# A minibinder against a tyrosine recombinase domain

The target is a Tyr recombinase domain-containing protein from Gammaproteobacteria, shown here as a sequence that may be one domain of it. Tyrosine recombinases cut and rejoin DNA. The binder is a 92-residue minibinder made mostly of helices. Structures and outcomes alike are computed; no experiment stands behind them.

Target sequence: MTPLRQQLIHCMQVRQFAPSTQRSYIDWVKQLAKAYHRSPDELSDDDLKQFLWSLSIDKHLAGGSCYQAFYALRFFYQEVLGRVFQQRLLPPIKRTQKIPELLSPEEVRLIITSCKKTKYRTVFSMCYGCGMRVGEVLALRVSDIDGPQGIVHIHQGKGRKDRRIIIAEQLLHILRKYWRTHPSQEYLFYGTESFKPLGRSSVQKMYTKVKQQVGIQKRGGIHGLRHAFATHQLSAGMPLVQLQHMLGHKSIQTTLRYTHWLPNYQARDGAEFDLIGSLGLSL

Starting design: MKLTKEEAEELTRDFLEHVLLPDFKKNGKKLTPQDVLEAFIIQFEILKEKAPGITEEEAAEIAKELVAEAASKEGLGSAIFLIDEYIEDYFS

Predicted starting complex, target first:
Amino acid sequence: MTPLRQQLIHCMQVRQFAPSTQRSYIDWVKQLAKAYHRSPDELSDDDLKQFLWSLSIDKHLAGGSCYQAFYALRFFYQEVLGRVFQQRLLPPIKRTQKIPELLSPEEVRLIITSCKKTKYRTVFSMCYGCGMRVGEVLALRVSDIDGPQGIVHIHQGKGRKDRRIIIAEQLLHILRKYWRTHPSQEYLFYGTESFKPLGRSSVQKMYTKVKQQVGIQKRGGIHGLRHAFATHQLSAGMPLVQLQHMLGHKSIQTTLRYTHWLPNYQARDGAEFDLIGSLGLSL
Amino acid sequence: MKLTKEEAEELTRDFLEHVLLPDFKKNGKKLTPQDVLEAFIIQFEILKEKAPGITEEEAAEIAKELVAEAASKEGLGSAIFLIDEYIEDYFS
Repeated sequence: MTPLRQQLIHCMQVRQFAPSTQRSYIDWVKQLAKAYHRSPDELSDDDLKQFLWSLSIDKHLAGGSCYQAFYALRFFYQEVLGRVFQQRLLPPIKRTQKIPELLSPEEVRLIITSCKKTKYRTVFSMCYGCGMRVGEVLALRVSDIDGPQGIVHIHQGKGRKDRRIIIAEQLLHILRKYWRTHPSQEYLFYGTESFKPLGRSSVQKMYTKVKQQVGIQKRGGIHGLRHAFATHQLSAGMPLVQLQHMLGHKSIQTTLRYTHWLPNYQARDGAEFDLIGSLGLSL
Repeated sequence: MKLTKEEAEELTRDFLEHVLLPDFKKNGKKLTPQDVLEAFIIQFEILKEKAPGITEEEAAEIAKELVAEAASKEGLGSAIFLIDEYIEDYFS
């Protein structure tokens, strides 16, 4: 047993790591040392990056193993060797396994204002402003919008109930401008003809293009707009029942069990949290 | 290495309490709702790999319960909405 291994074990025992965690961390450090046939303290940041990134790129390990390797080595280098272990050493994670990155309100604003095609810009605005899934937006028919009342009727499949959402004033204004230039007899957001919806792949491609144009390096597809809605409204203090309704969640019982927060409807007159209005758009 | 359900729960609880949360709060940072979601996803991915004897639905439920307990102690219980949104999308 090397002195470094003994130090690692001591650090973990002092912190009361479970035996299985200790075994996992020792194994990762051992694999690192074996890969280079050198003591881990002699390895550069480039050596560490090459080892960690090879787990994903060359060995195709799943995200869980990649996270464990990263945090095991981060613990070892920072707590045992006293050396900075940078976040950029995290290996690439497959798209379906990676943590969705949160868009800031400014980044959302850039995406919406930089999208030159009104149809796609309006789809993005619905995803962010109403918390709708892109599939829900693309399935909207003209008859699903009550323009005078500012209400959208969202039809659900897959065992979910339909829901109705009040469209906040600025978003409703955007939607009315879109409608004036894109009349339709069937789908609100249509493809070539009004009886065919705009394709999800077309929307995703436009979203990715716009993100690249404005220099947003954050990963993720158009679902990131709905994620931003959920997170921004939660941070803005939207009542949990209202948030659950807008997102179309079946239950919030787990969330209520772990919050000691009682709903206090400060906006008892039905005021909506208007994320689109808060962006200060100039369309 | 394959773990039993109970061993996987111990591993992920230990990892959350002693590794992830301290790292997220490094340099006096406050935990955020996004951090709650990130902690869940990391735990979920670890469980799926280390406890192949449980379903992905069971792994998600275990990871959610562990993170929800920790988030509640930080006053972030409402952030569990973000976990529910992720789970709904993952299994859709």

The site on the target has three parts. The first joins the stretch from R15 to Y25 to a helix carrying G64, Y67, Q68 and Y71. The second is a loop around I99 and P100. The third runs from H223 to T259 and is rich in basic side chains, with R133 and R160 nearby. In the modelled starting complex, the binder's helix 1 lies on the first part, helix 2 spans the glycine-tyrosine helix and the loop, and helices 3 and 4 cover the third. The starting design is the first parent.

## 1. I to T at positions 46 and 80

Predicted binding to the target after these two swaps is reduced, tentatively, and the parent stays. On helix 2, I46 packs against the target's G64 and Q68; T46 keeps only Q68. On helix 4, I80 rests on the target's T255 and Y258, whereas T80 contacts R257 instead, with a hydrogen bond. The whole pose also shifts. A likely reason is that threonine, smaller and more polar, fills these greasy contacts less well.

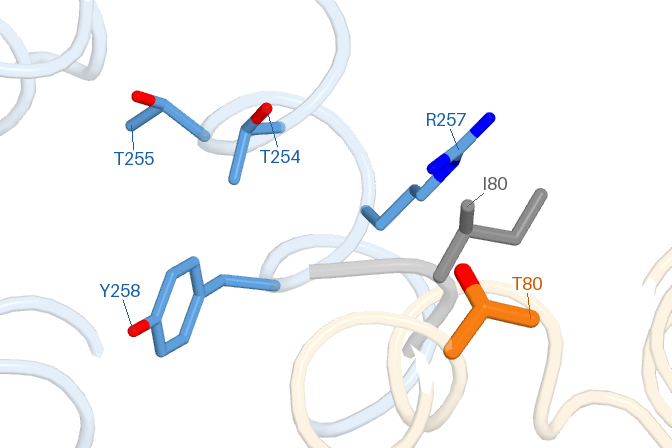
Close-up of I to T at position 80, old side chain gray and new one orange, with the target's T254, T255, R257 and Y258 in blue. Throughout, dashed lines are the polar contacts of just the one model drawn; the discussion ignores those that don't recur across predictions.

## 2. F to Y at position 15 and D to E at position 89

This variant's predicted affinity shows a large loss, so the parent stays. In the parent, F15 on helix 1 stacks against the target's Y71, and D89 near the end of helix 4 only grazes H223. Both swaps are mild: one adds a hydroxyl, the other lengthens an acid. The new complex is not modelled with confidence, so there are no reliable new contacts to explain the drop.

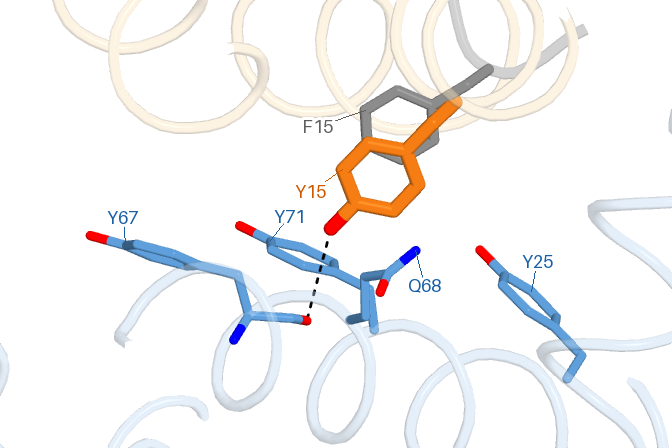
Close-up of F to Y at position 15, with the target's Y25, Y67, Q68 and Y71.

## 3. D to M at position 14 and K to E at position 64

With these swaps, the modelled association of this binder with the target seems to deteriorate severely, and the parent stays. D14 on helix 1 hydrogen-bonds to the target's T21 and to the backbone of A18, and also touches F17. K64 on helix 3 lies against T254. No trustworthy placement emerges for the new side chains. One inference is that methionine, lacking a charged or strongly polar group, cannot replace the aspartate's hydrogen bonds; the charge reversal at 64 may also contribute.

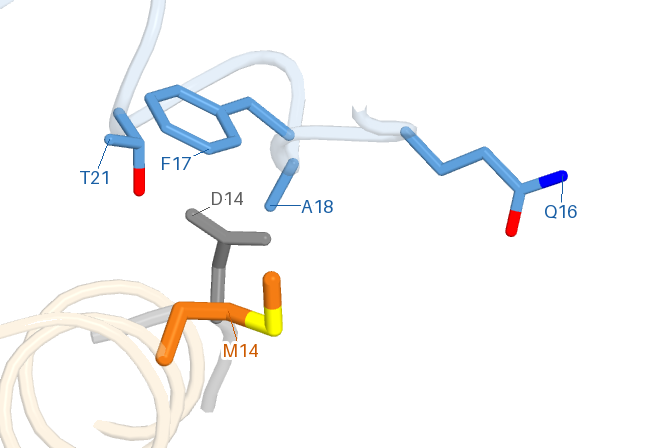
Close-up of D to M at position 14, with the target's Q16, F17, A18 and T21.

## 4. E to T at position 10 and F to M at position 24

This pair in the binder is expected to leave affinity for the target about where it was, and the parent stays. E10 on helix 1 packs against the target's A18, a contact that the shorter T10 does not hold. Position 24, at the end of the same helix, has no steady target contact before or after. Elsewhere, I42 gains Y71 and E45 gains Y67, while M1, V19 and L37 each lose a contact. These small exchanges plausibly offset one another.

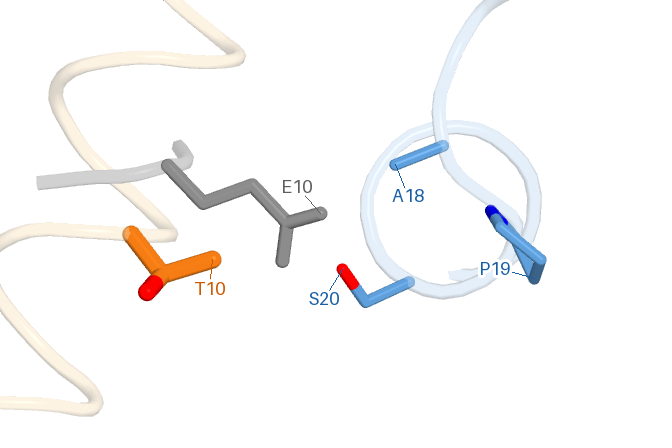
Close-up of E to T at position 10, with the target's A18, P19 and S20.

## 5. H to K at position 18 and K to F at position 50

If the binder undergoes both swaps, its complex with the target is predicted to form more readily, and this variant becomes the parent. On helix 1, K18 packs against the target's F17 just as H18 does. On helix 2, K50 merely brushes Q68, while F50 settles against G64, S65 and Q68. Some older contacts go, including L11 with T21 and D23 with Y71. The broad aromatic ring probably covers this patch better than lysine, though the pair is not separated.

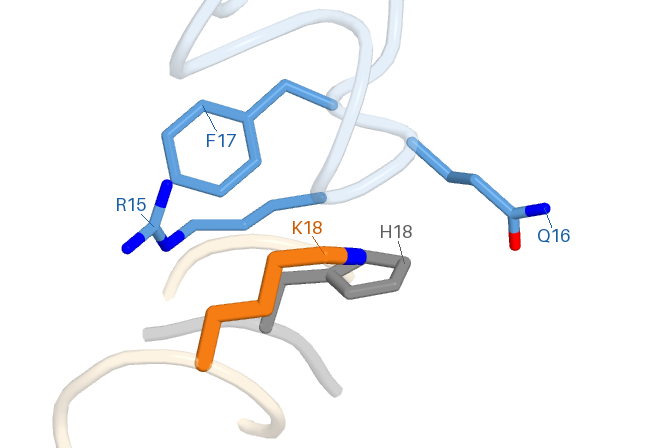
Close-up of H to K at position 18, with the target's R15, Q16 and F17.

## 6. K to E at position 18 and F to Y at position 44

Predicted binding to the target after these swaps is reduced, and by a wide margin; the parent stays. E18 actually gains local contacts: it keeps the target's F17 and adds A18, with hydrogen bonds to T21 and to the backbone of A18. Position 44 on helix 2 has no steady target contact in either form. Nearby on helix 1, E7 and E10 lose their hydrogen bonds to S20. Those losses may matter, but the contacts do not account for so large a drop.

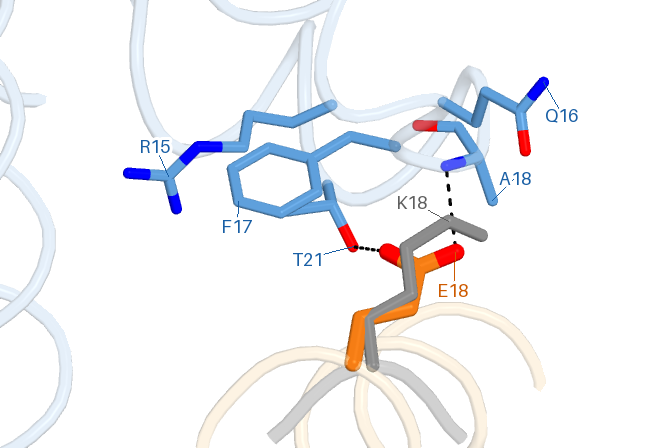
Close-up of K to E at position 18, with the target's R15, Q16, F17, A18 and T21.

## 7. D to Y at position 14 and E to Q at position 85

The variant's predicted affinity shows another large loss, and the parent stays. Y14 still packs on the target's F17, A18 and T21, but the aspartate's hydrogen bonds are gone. On helix 4, E85 forms a salt bridge with R226 and hydrogen bonds to H223 and H249; Q85 has none of these and touches P100 instead. The pose shifts too. Glutamine carries no charge, so losing the pairing with R226 is a plausible part of the cost, alongside the change at 14.

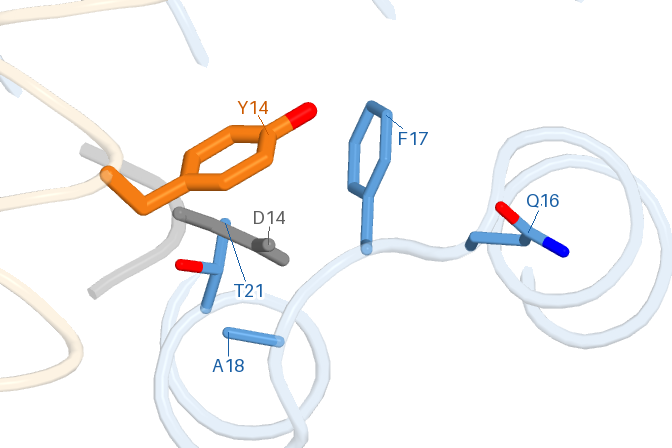
Close-up of D to Y at position 14, with the target's Q16, F17, A18 and T21.

## 8. D to Y at position 14 and E to D at position 88

With these swaps, the modelled association of this binder with the target seems to deteriorate severely, and the parent stays. D88 on helix 4 keeps the salt bridges that E88 makes with the target's R133 and R160. Y14, by contrast, leaves A18 and T21 and packs on the target's Q87 and L90 as the pose shifts. E7 also loses its salt bridge with R23. Since the acid at 88 keeps its partners, suspicion falls on the bulky, uncharged tyrosine, but the pair does not prove it.

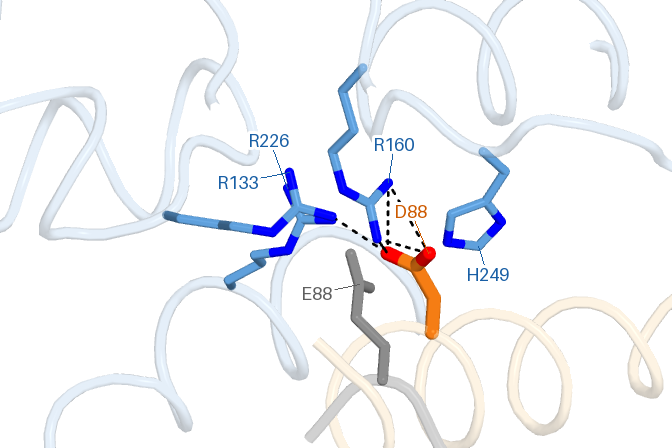
Close-up of E to D at position 88, with the target's R133, R160, R226 and H249.

## 9. K to H at position 48 and E to W at position 65

This pair in the binder is expected to leave affinity for the target roughly intact, and the parent stays. Position 48 on helix 2 has no steady target contact with either residue. On helix 3, E65 makes a salt bridge with the target's R257; W65 gives that up and packs on T254, R257 and W261. S72 gains W261, while K64 loses T254. Here aromatic packing seems to make up for a lost charge pair.

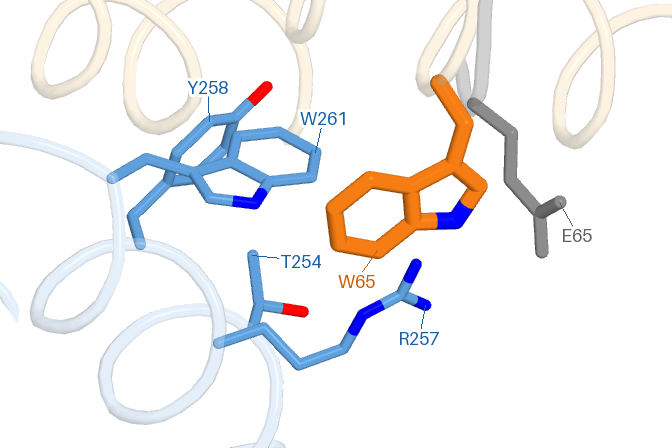
Close-up of E to W at position 65, with the target's T254, R257, Y258 and W261.

## 10. E to L at position 45 and S to A at position 78

If the binder undergoes both swaps, its complex with the target is predicted to form more readily, and this variant becomes the parent. On helix 2, E45 only grazes the target's T96 and Q97, whereas L45 packs on G63, Y67 and Q97. On helix 4, A78 holds the same contact with L240 that S78 has. F50 gives up G64 and Q68 in the exchange. Leucine, being nonpolar, likely suits the face of Y67 better than an acid does.

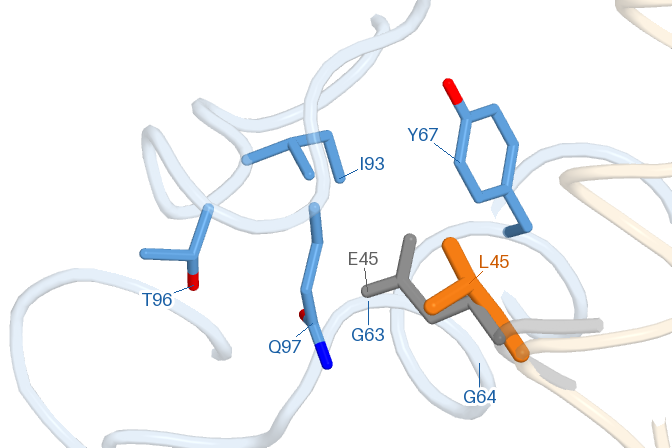
Close-up of E to L at position 45, with the target's G63, G64, Y67, I93, T96 and Q97.

## 11. D to R at position 84 and D to N at position 89

Predicted binding to the target after these swaps is reduced, tentatively, and the parent stays. On helix 4, D84 hydrogen-bonds to the target's T255, while R84 packs on H249. D89 grazes H223, and N89 makes no steady contact. On helix 3, S72 loses its contacts with Y258. Replacing acids with a basic and a neutral residue probably suits this arginine- and histidine-rich region poorly.

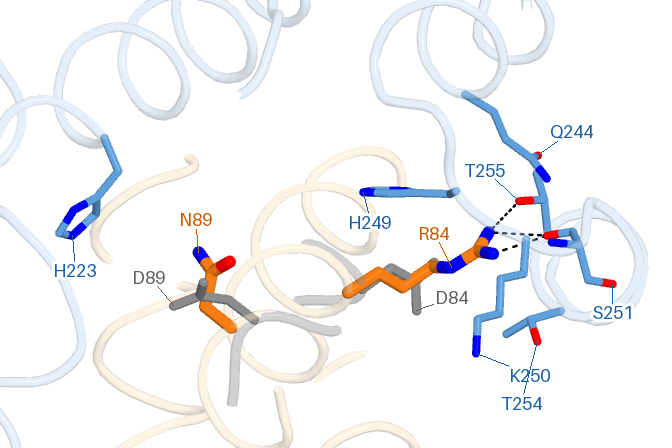
Close-up of D to R at position 84 and D to N at position 89, with the target's H223, Q244, H249, K250, S251, T254 and T255.

## 12. F to S at position 15 and D to H at position 89

The variant's predicted affinity shows a gain, and it becomes the parent. S15 drops the packing of F15 on the target's Y71 and only skims Y25 and Q68. Around it, L11 now reaches T21 and Q68, and V19 adds F75. On helix 4, H89 packs on H223, which D89 barely meets. D84 loses its hydrogen bond to T255, evidently at no net cost. The smaller serine may let its neighbors sit closer, but H89 could equally be responsible.

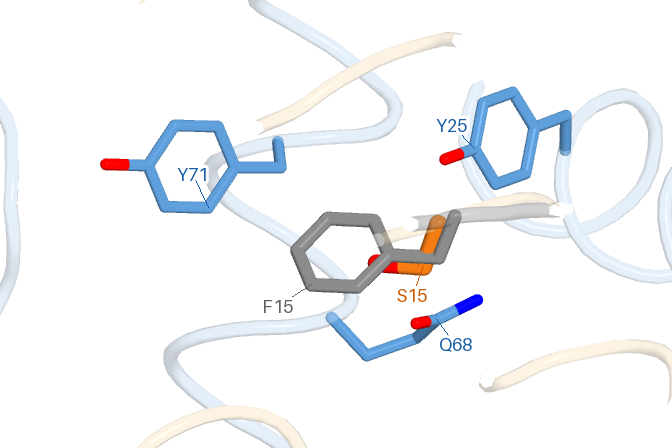
Close-up of F to S at position 15, with the target's Y25, Q68 and Y71.

## 13. L to H at position 11 and G to F at position 77

With these swaps, the modelled association of this binder with the target seems to deteriorate, and the parent stays. H11 on helix 1 still packs on the target's T21 and hydrogen-bonds to Q68. F77, at the start of helix 4, packs on Y258 and L262, where G77 hardly makes contact. The losses are elsewhere: E10 with S20, P33 with L234, and Q34 with the backbone of P100. The bulk added at 77 may disturb the fit, though the contacts do not settle it.

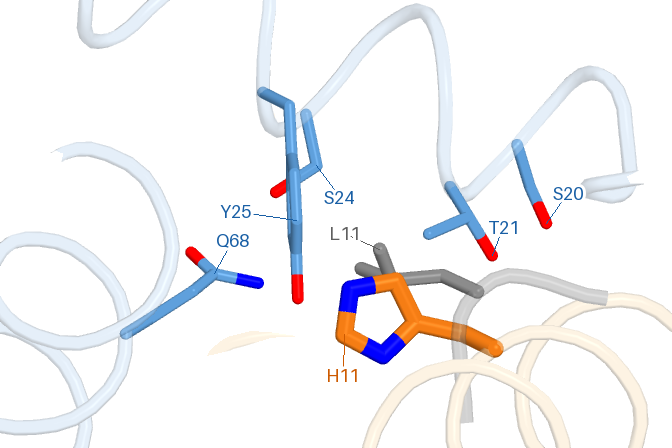
Close-up of L to H at position 11, with the target's S20, T21, S24, Y25 and Q68.

## 14. L to F at position 20 and A to G at position 79

This pair in the binder is expected to lower affinity for the target, and the parent stays. F20 on helix 1 packs on the target's Y71, as L20 does. On helix 4, A79 just touches L234, and G79, with no side chain, does not. F81 loses I252, while I42 gains Y71 and E85 gains packing on H223. The contact changes are too slight and mixed to explain the result.

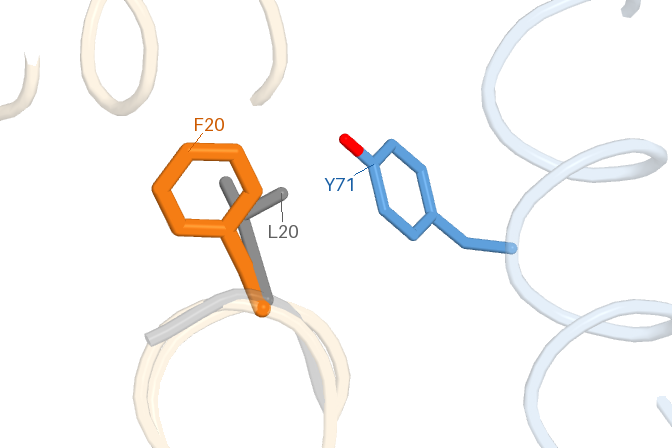
Close-up of L to F at position 20, with the target's Y71.

## 15. V to I at position 19 and I to V at position 42

If the binder undergoes both swaps, its complex with the target is predicted to form less readily, and the parent stays. I19 on helix 1 keeps every contact of V19: the target's F17, Y25, Y71 and F75. On helix 2, I42 packs on Y67 and I99, whereas V42 keeps Y67, gains Y71 and loses I99. I46 also loses G64. The shorter valine probably fills the space beside I99 less well.

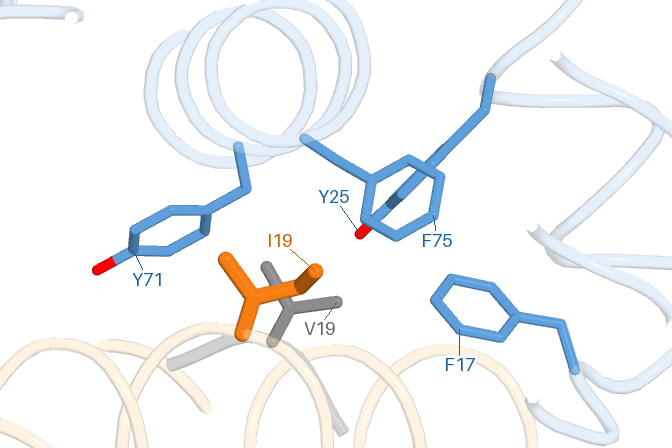
Close-up of V to I at position 19, with the target's F17, Y25, Y71 and F75.

## The best design

The overall best is the variant with S15 and H89, which also carries K18, F50, L45 and A78 from earlier parents. It is predicted to be far better than the starting design, and its interface is modelled with confidence.

Final design: MKLTKEEAEELTRDSLEKVLLPDFKKNGKKLTPQDVLEAFIIQFLILKEFAPGITEEEAAEIAKELVAEAASKEGLGAAIFLIDEYIEHYFS

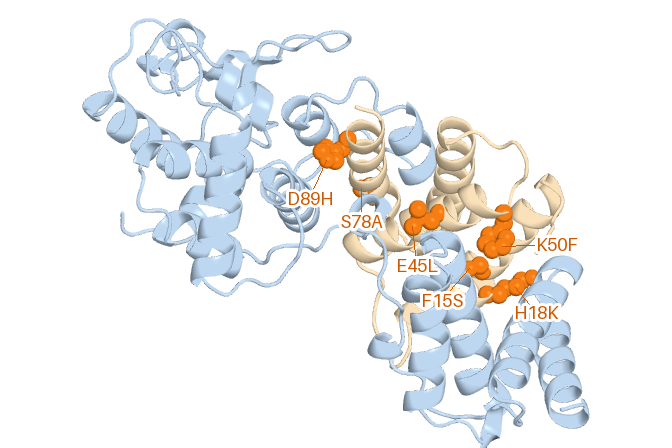
The whole final complex, target pale blue and binder pale orange, with the side chains that differ from the starting design as orange spheres.

## What this target wants from a binder

The predictions favor a polar anchor on helix 1. D14 bonds to the target's T21 and the A18 backbone, and all three variants that replace it, with methionine once and tyrosine twice, fall far behind, though always alongside a second swap. Lysine at 18 fares better than glutamate in this setting, again with companions present. Position 15 does not need an aromatic: serine appears in the best design.

Helix 2 favors nonpolar side chains against the target's G63, G64, Y67 and I99. L45, F50, I42 and I46 fill these roles, and polar or shorter replacements at 42 and 46 appear in weaker variants.

Helix 4 favors acids facing arginines: E85 pairs with the target's R226, and E88 with R133 and R226. Neutralizing 85 or placing arginine at 84 is best avoided. I80 and F81 supply the greasy contacts around T255, Y258 and L243, and H89 is a reasonable partner for H223. Position 65 is more forgiving, accepting either an acid or tryptophan beside R257.

Finally, gaining a local contact is not enough. Several variants do so and still rank lower, so a swap is best judged by what happens across the whole interface.